Substitutions in an antibody Fv modeled against an ArsR family regulator

The starting design is an antibody Fv that sits against a largely helical face of an ArsR family transcriptional regulator from Natronorubrum. All structures here are computed, so every effect on binding is a prediction rather than a measurement.

Target sequence: MASIHDNLFTALADPERRQILFDLADEPDSVNIDSPPDTIANGGNERFKRYHVHLPMLDDYGFINWYPNANAIESGPQFDEIMPVLEVLVDHRKTFPATSL

Starting design: VH: EVQLQESGPSLVKPSQTLSLTCSVTGDFNPKDIWSWIRKFPGNKLEYMGYIYFEDDTNYHPSLKSRISITRDTSKNQHYLQLSSVTTEDTATYYCANLPFEYWGEGTLVTVSA VL: DIVLTQSPATLSVTPGDSVSLSCRASQSVGILLHWYQQKSHESPRLLIKYASHLVSGIPSRFSGSGSGTDFTLSINSVETEDFGMYFCQQSDEAPLTFGGGTKLEIK

The predicted pose of the binder on its target:
């Protein structure tokens, strides 16, 4: 139990991982097959980190199921356990400092 | 469990193109992205690149002008081509998934006149 | 490129000893540091992800610690099957890079 929430806070330490989890929390019964757009400044590096770091980490923690051959993700087997924390963060995201969640 | 096996020539002459095949057998894992890594004499490991959905590729910047990774999903194979080789390309070549959980057995390729 | 410096280059021990292998990154990689074992004539084997996450099926005598730039792989009570090469690898920044390795050998 404690290790799953430690994993959650590790996952939330990155803006792209936050966006993935918040999108799933906003629409937990809806799975979108989506490729992230490359950003202008770091397009190759952000795509690299998505496939080498972000999706693998979230999948390893059980927060998503990642299907790279279909370019798809969905909520994973541990998602229901972290959903209450994600909902609090999503519901109150405008009370955080002027950085985007 | 998935198994990977590299194949191709063990000796290549300088200026030629090195071509290797990775064959994937066993339970196909939908999480597998296919990559190539090489190990130089002296135990130096170098990531070379990968191929992803819709033949999207990522290559090590130092190899980008010489490397091509392609695949044939009907044969469960992916391929490495490295052009204009020199003796500095002598290494053991591995195929692996991403994030490097499963590795092939490796194949030694010697570049020699 | 992020350079990973492993030390010592060679570590000679007797079975039953406990050892620590060091990996130092040229810049912070957070926890995005992974450890591999490679025995003679074998392929690399993933031991630890994310600095400290022991991979399923790896003996519990292996453990990892650290974050940022300084990382340690520890082996409690080395067994004869543990001798071989150990590599660290970072995934924080492209290109992926490996350390130069530490050879664990019998004394």

Numbering runs sequentially along each chain and follows no antibody scheme. The heavy chain covers target Trp66, Pro68 and Asn69, and forms salt bridges from Lys31 to target Asp59 and from Asp56 to target Arg47. The light chain rests on target Phe48, His52, Val53 and Met57, pairing its Lys49 with target Asp60 and its Asp92 with target Lys49. Each trial alters the incumbent, the best design so far, and is compared with it.

Trial 1 combines heavy L98E with light D92A and comes out behind in the prediction. Heavy Leu98 lies against target His52, and light Asp92 pairs with target Lys49. The variant cannot be placed reliably, so its contacts are unknown, but putting a charge at a packed site while removing a salt bridge is plausibly costly.

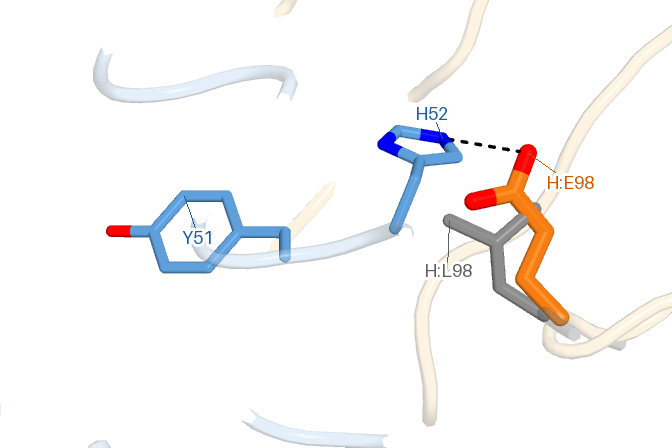
Heavy L98E beside target Tyr51 and His52, with the old side chain gray, the new one orange and target residues blue. These views use one predicted model apiece and draw its polar contacts as dashes; only those that persist from model to model count as bonds in the text.

In trial 2, heavy F28I, D32E and I33V with light D92V come out far behind. Heavy Phe28 and Asp32 only graze the target, whereas heavy Ile33 rests on target Trp66 and Pro68. No dependable pose emerges. Shortening that isoleucine and removing the light-chain charge facing target Lys49 are both possible causes.

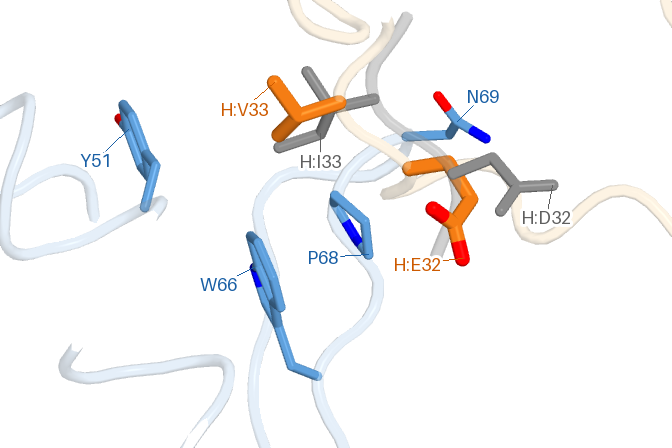
Heavy I33V and D32E, laid onto the earlier pose, with target Tyr51, Trp66, Pro68 and Asn69.

Trial 3 makes heavy K31I, Y52D, F53Y and D56E, and the prediction is about level. The pose shifts, and heavy Asp52 and Glu54 form salt bridges with target Arg47, while heavy Glu56 and Tyr53 hardly reach the target. Heavy Ile31 meets target Tyr51 but lacks the lysine's bridge to target Asp59, and packing on target Trp66 and Pro68 is lost. Gains and losses appear to cancel, and the incumbent stays.

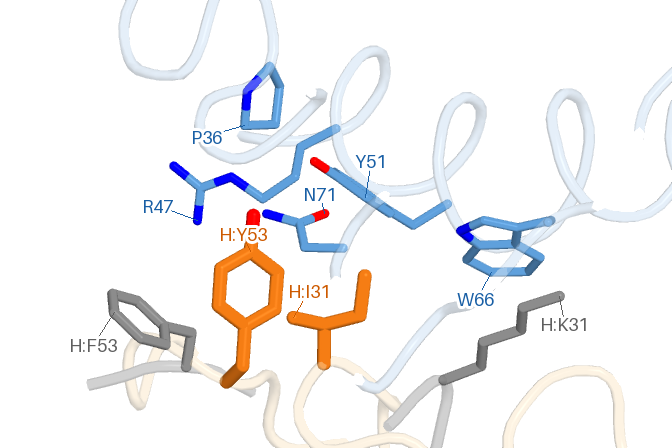
Heavy K31I and F53Y with target Pro36, Arg47, Tyr51, Trp66 and Asn71, the old binder laid onto the new pose.

Heavy F28N with light K49Y, S91N and D92S puts trial 4 behind. Heavy Phe28 and light Ser91 make only glancing contact, but light Lys49 and Asp92 pair with target Asp60 and Lys49, respectively. Neutralizing both may explain the result, although the variant's placement is too uncertain to show what replaces them.

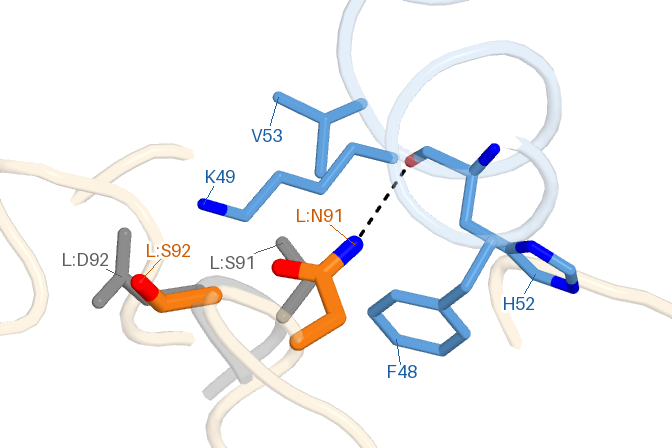
Light S91N and D92S near target Phe48, Lys49, His52 and Val53.

Trial 5 pairs heavy I33F with heavy Y52D and comes out far ahead in the prediction. The pose shifts, and both positions leave target Trp66 and Pro68. Heavy Phe33 settles against target Arg47, Phe48 and His52, while heavy Asp52 forms a salt bridge with that arginine. Heavy Asn29 and Pro30 now cover target Pro68, though the bridge to target Asp59 is lost. A ring among aromatic neighbors and an acid beside arginine seem well matched, but neither is tested alone. Both substitutions are carried forward.

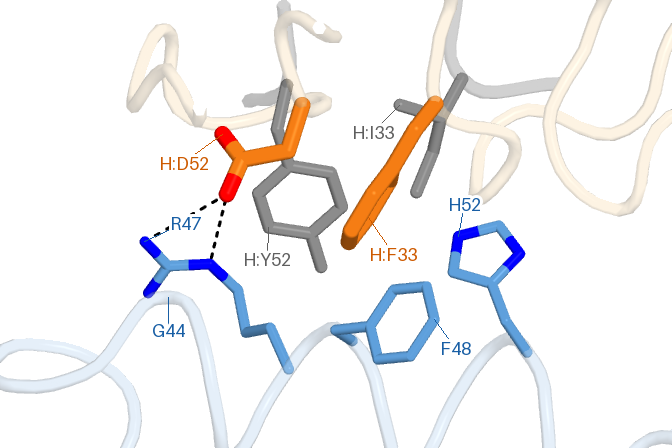
Heavy I33F and Y52D with target Gly44, Arg47, Phe48 and His52, the old binder laid onto the new pose.

With heavy K31N, F33V and L98N plus light H53I, trial 6 falls far behind the new incumbent. Heavy Val33 keeps none of the phenylalanine's contacts, heavy Asn31 loses target Trp66, and heavy Asn98 touches target His52 but leaves Phe48. Light Ile53 moves from target Asp60 to Tyr61, and light Tyr50 also releases that aspartate. The damage appears spread across both chains.

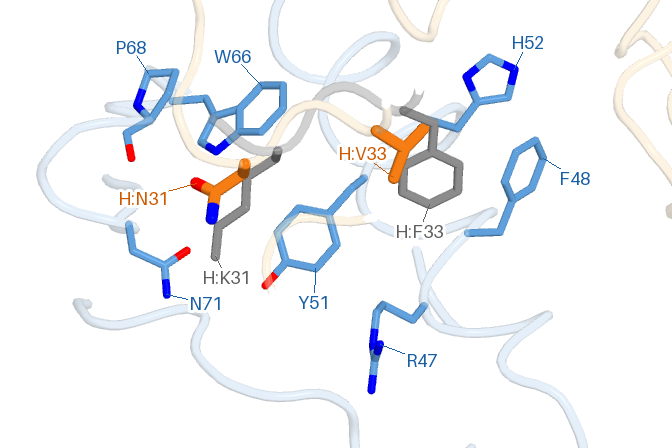
Heavy K31N and F33V among target Arg47, Phe48, Tyr51, His52 and Trp66.

Trial 7 introduces heavy N29W and D52Q with light K49H and Y50F, and comes out far behind. Heavy Gln52 loses the salt bridge to target Arg47, and light His49 offers target Asp60 a hydrogen bond in place of a salt bridge. Light Phe50 still packs but lacks the hydroxyl that bonds to target Asp60 and the Met57 backbone. These polar losses probably outweigh the contact that heavy Trp29 adds with target Asn69.

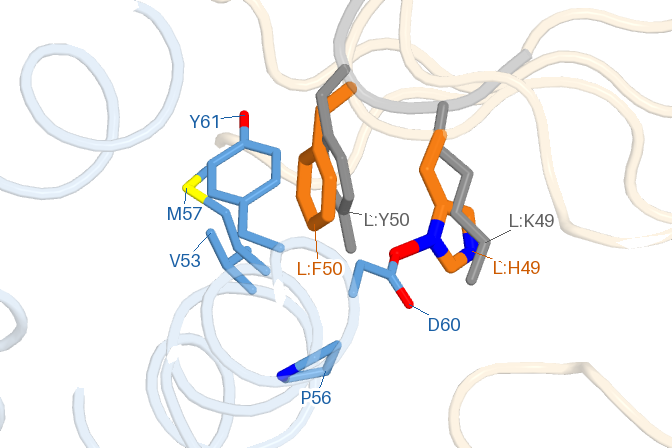
Light Y50F and K49H facing target Val53, Pro56, Met57, Asp60 and Tyr61.

Heavy N29D, F33Y, Y50F and F53W, in trial 8, land far behind in the prediction. Heavy Tyr33 leaves target Arg47 and Phe48 for Tyr51 and Trp66, heavy Trp53 also loses the arginine, and heavy Lys31 comes off target Tyr51 and Trp66. Heavy Asp29 and Phe50 retain their positions' partners. Together, even conservative aromatic exchanges seem able to upset the fit.

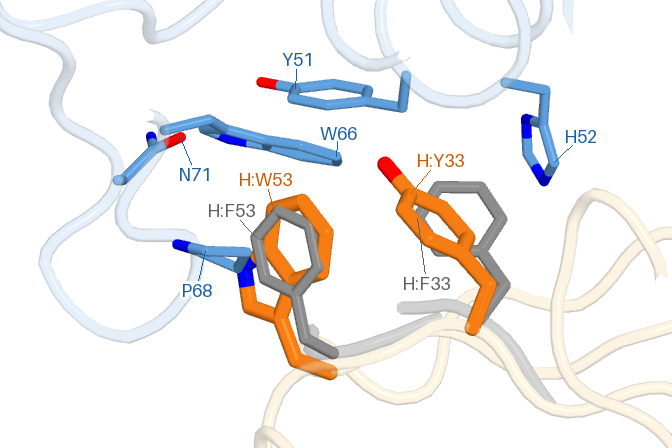
Heavy F33Y and F53W with target Tyr51, His52 and Trp66, the old binder laid onto the new pose.

Trial 9 makes the single substitution light I31A and comes out ahead. The isoleucine presses on target Thr10 and Met57, whereas alanine merely brushes Thr10, and light Tyr50 gains contact with target Tyr61. A smaller side chain may let the neighboring loop settle, an example of how giving up a contact can help. Light Ala31 joins the incumbent.

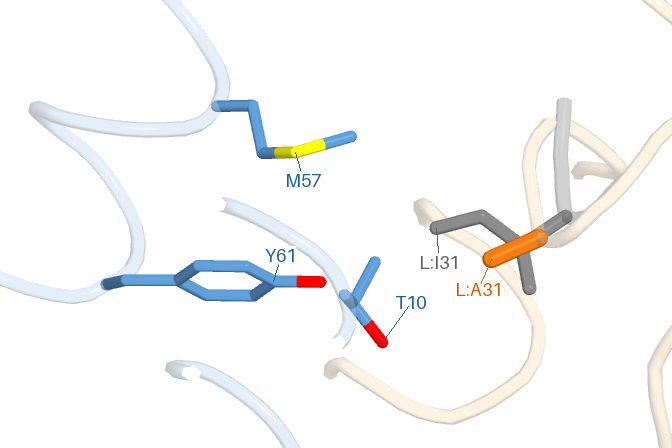
Light I31A beside target Thr10, Met57 and Tyr61.

Light H53M leaves the prediction essentially unchanged in trial 10. Methionine lies against target Asp60 and Tyr61 just as histidine does, suggesting that this contact does not require the imidazole ring. The histidine is retained.

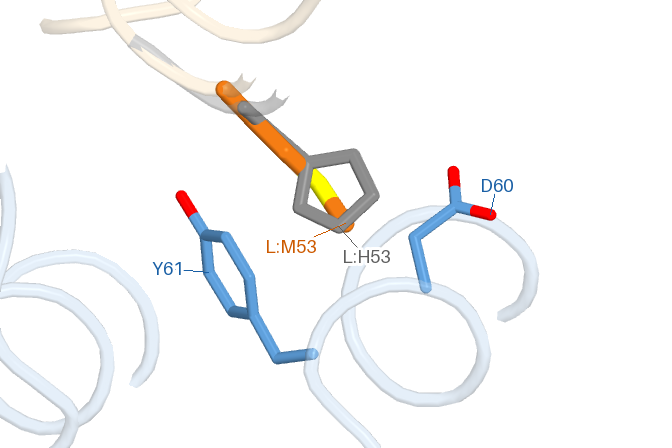
Light H53M next to target Asp60 and Tyr61.

In trial 11, heavy F33V alone comes out behind. Valine touches target His52 instead of Arg47 and Phe48, and other contacts fall away, including that of heavy Lys31 with target Tyr51. A new bridge from heavy Glu54 to target Arg47 does not make up the difference. Valine is probably too short to fill this site.

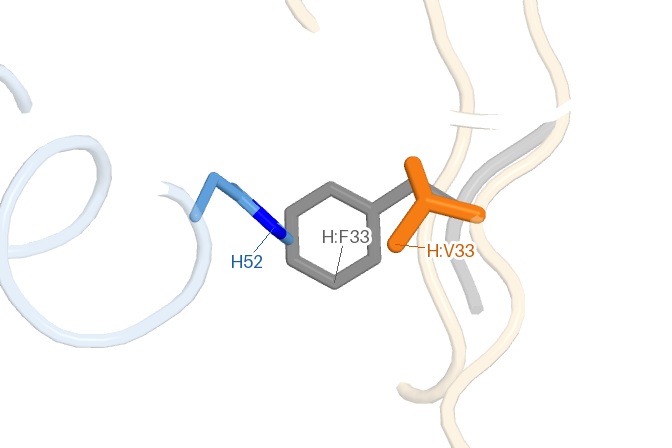
Heavy F33V with target His52, the old binder laid onto the new pose.

Trial 12, heavy Y50I, finishes far behind. The tyrosine leans on target Phe48, while isoleucine meets target His52 in a shifted pose. Heavy Lys31 regains its bridge to target Asp59, but heavy Asn29 and Pro30 leave target Pro68. Since one substitution does all this, the tyrosine likely helps set the orientation of the heavy chain.

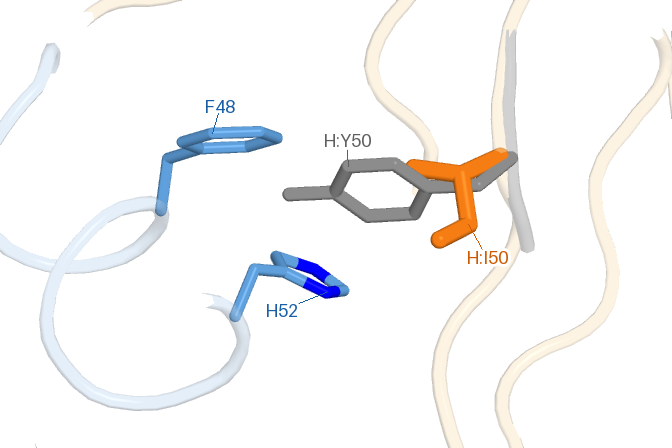
Heavy Y50I with target Phe48 and His52, the old binder laid onto the new pose.

Heavy F53V and L98Y together leave trial 13 far behind in the prediction. Heavy Phe53 lies across target Arg47 and Tyr51, where valine finds no lasting contact. Heavy Tyr98 meets target His52 in place of the leucine's partner, target Phe48. Either loss of packing could be responsible.

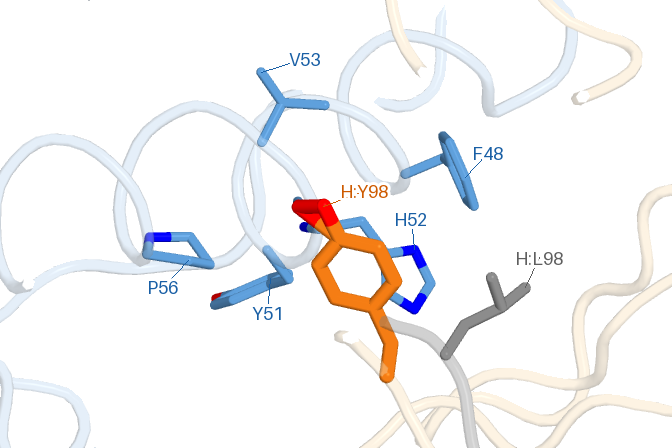
Heavy L98Y among target Phe48, Tyr51, His52, Val53 and Pro56.

Trial 14 combines heavy D56E and P99L and comes out behind. Heavy Glu56 keeps the charge but loses the bridge to target Arg47, which heavy Glu54 takes up. Heavy Leu99 extends from target His52 to Pro56, while heavy Lys31 loses target Trp66. These mixed changes do not clearly explain the decline.

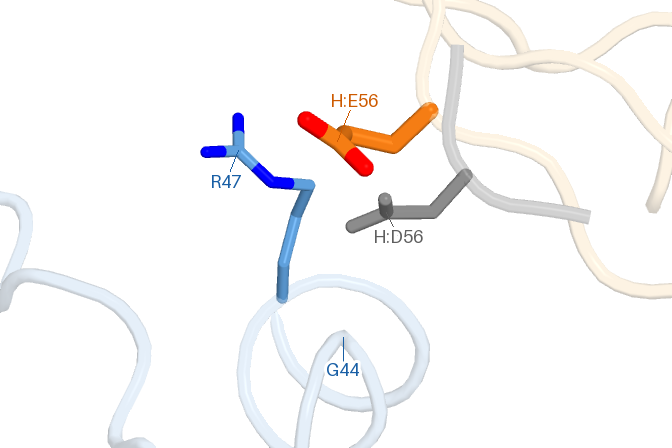
Heavy D56E near target Gly44 and Arg47.

For light Y50V and S91W, in trial 15, the prediction is far behind. Light Tyr50 packs against target Met57, Asp60 and Tyr61 and makes hydrogen bonds that a valine side chain cannot. Light Ser91 just skims target Phe48, Lys49 and Val53, where tryptophan might crowd the interface. Without a trustworthy pose, both explanations remain tentative.

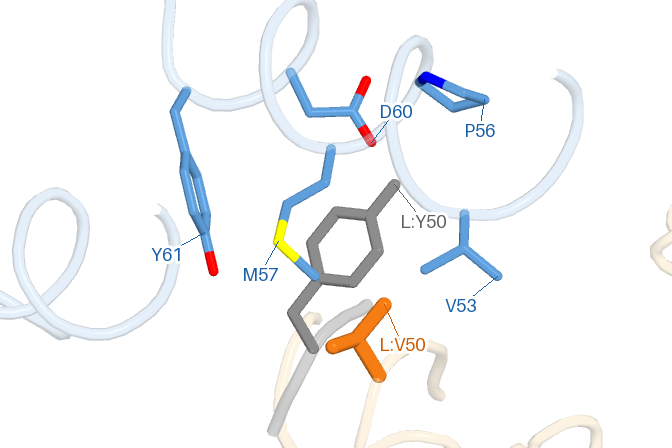
Light Y50V opposite target Val53, Pro56, Met57, Asp60 and Tyr61.

Trial 16 brings together heavy F33L, L98N and P99Y with light Y50W, and comes out ahead. Heavy Leu33 keeps target Phe48 and trades Arg47 for His52, while heavy Asn98 loses steady contact. Heavy Tyr99 retains the proline's contact with target His52, reaches Pro56 and hydrogen bonds to the target Tyr51 backbone. Light Trp50 gives up the bond to the target Met57 backbone but keeps the one to Asp60 and spreads onto target Val53 and Pro56. Broader aromatic coverage may account for the gain, though no substitution is isolated. All four are kept.

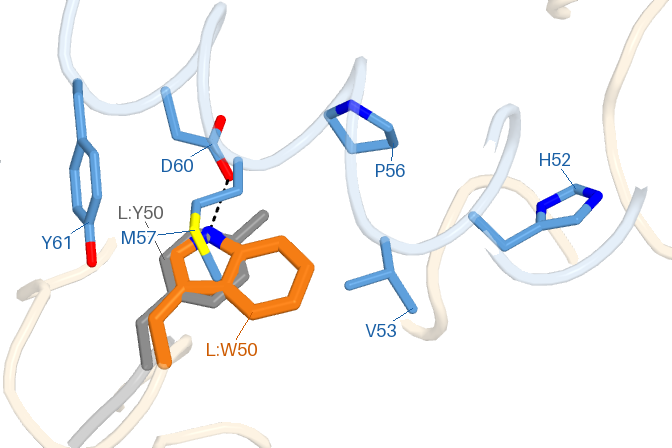
Light Y50W with target His52, Val53, Pro56, Met57, Asp60 and Tyr61.

In trial 17, heavy P30L and D52E with light W50I and S91D come out far behind. Heavy Leu30 loses target Pro68, and light Ile50 loses target Val53, Pro56 and the hydrogen bond to Asp60. Heavy Glu52 preserves the bridge to target Arg47, and light Asp91 gains a hydrogen bond to target His52, so lost packing seems the likelier cause, perhaps with a cost for burying the new acid.

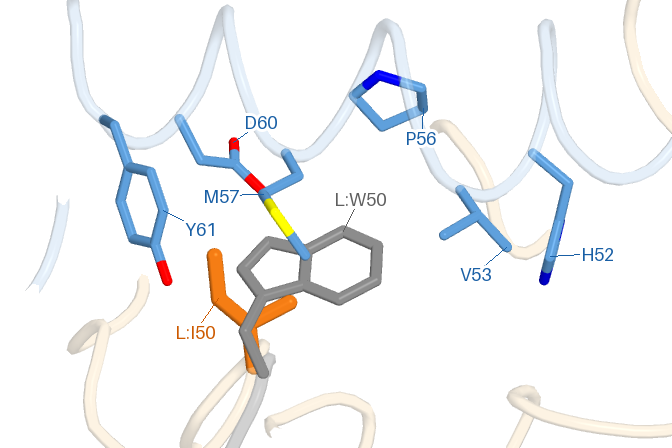
Light W50I with target His52, Val53, Pro56, Met57, Asp60 and Tyr61.

The best design overall is that of trial 16, which carries heavy I33L, Y52D, L98N and P99Y with light I31A and Y50W. It comes out far ahead of the start in the prediction, and its interface is modeled with confidence.

Final design: VH: EVQLQESGPSLVKPSQTLSLTCSVTGDFNPKDLWSWIRKFPGNKLEYMGYIDFEDDTNYHPSLKSRISITRDTSKNQHYLQLSSVTTEDTATYYCANNYFEYWGEGTLVTVSA VL: DIVLTQSPATLSVTPGDSVSLSCRASQSVGALLHWYQQKSHESPRLLIKWASHLVSGIPSRFSGSGSGTDFTLSINSVETEDFGMYFCQQSDEAPLTFGGGTKLEIK

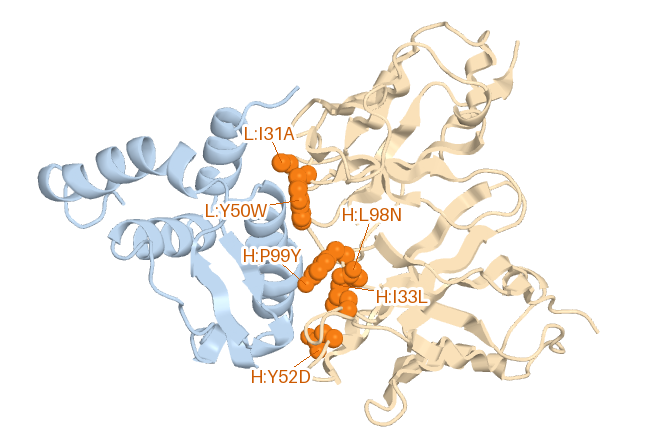
The whole final complex, with the target pale blue, the binder pale orange and side chains that differ from the start as orange spheres.

The predictions favor a binder that covers the target's helical surface from Phe48 to Tyr61 with hydrophobic and aromatic side chains. Around target Phe48 and His52, that means tyrosine at heavy 50, phenylalanine or leucine at heavy 33, and the unvaried light Leu96. Heavy Phe53 covers target Arg47 and Tyr51. Rings that also donate a hydrogen bond appear to suit heavy 99 and light 50, near target Pro56, while heavy Pro30 and Lys31 hold the edge at target Pro68 and Trp66. Light 31 does better as alanine than as isoleucine.

Around this core, the predictions favor complementary charges: aspartates at heavy 52 and 56 for target Arg47, light Asp92 for target Lys49, and light Lys49 for target Asp60. The clearest things to avoid are valine at heavy 33 and isoleucine at heavy 50, each tested alone. Combined substitutions also argue, less directly, against neutralizing those salt bridges or replacing the rings at heavy 53 and light 50 with smaller branched side chains.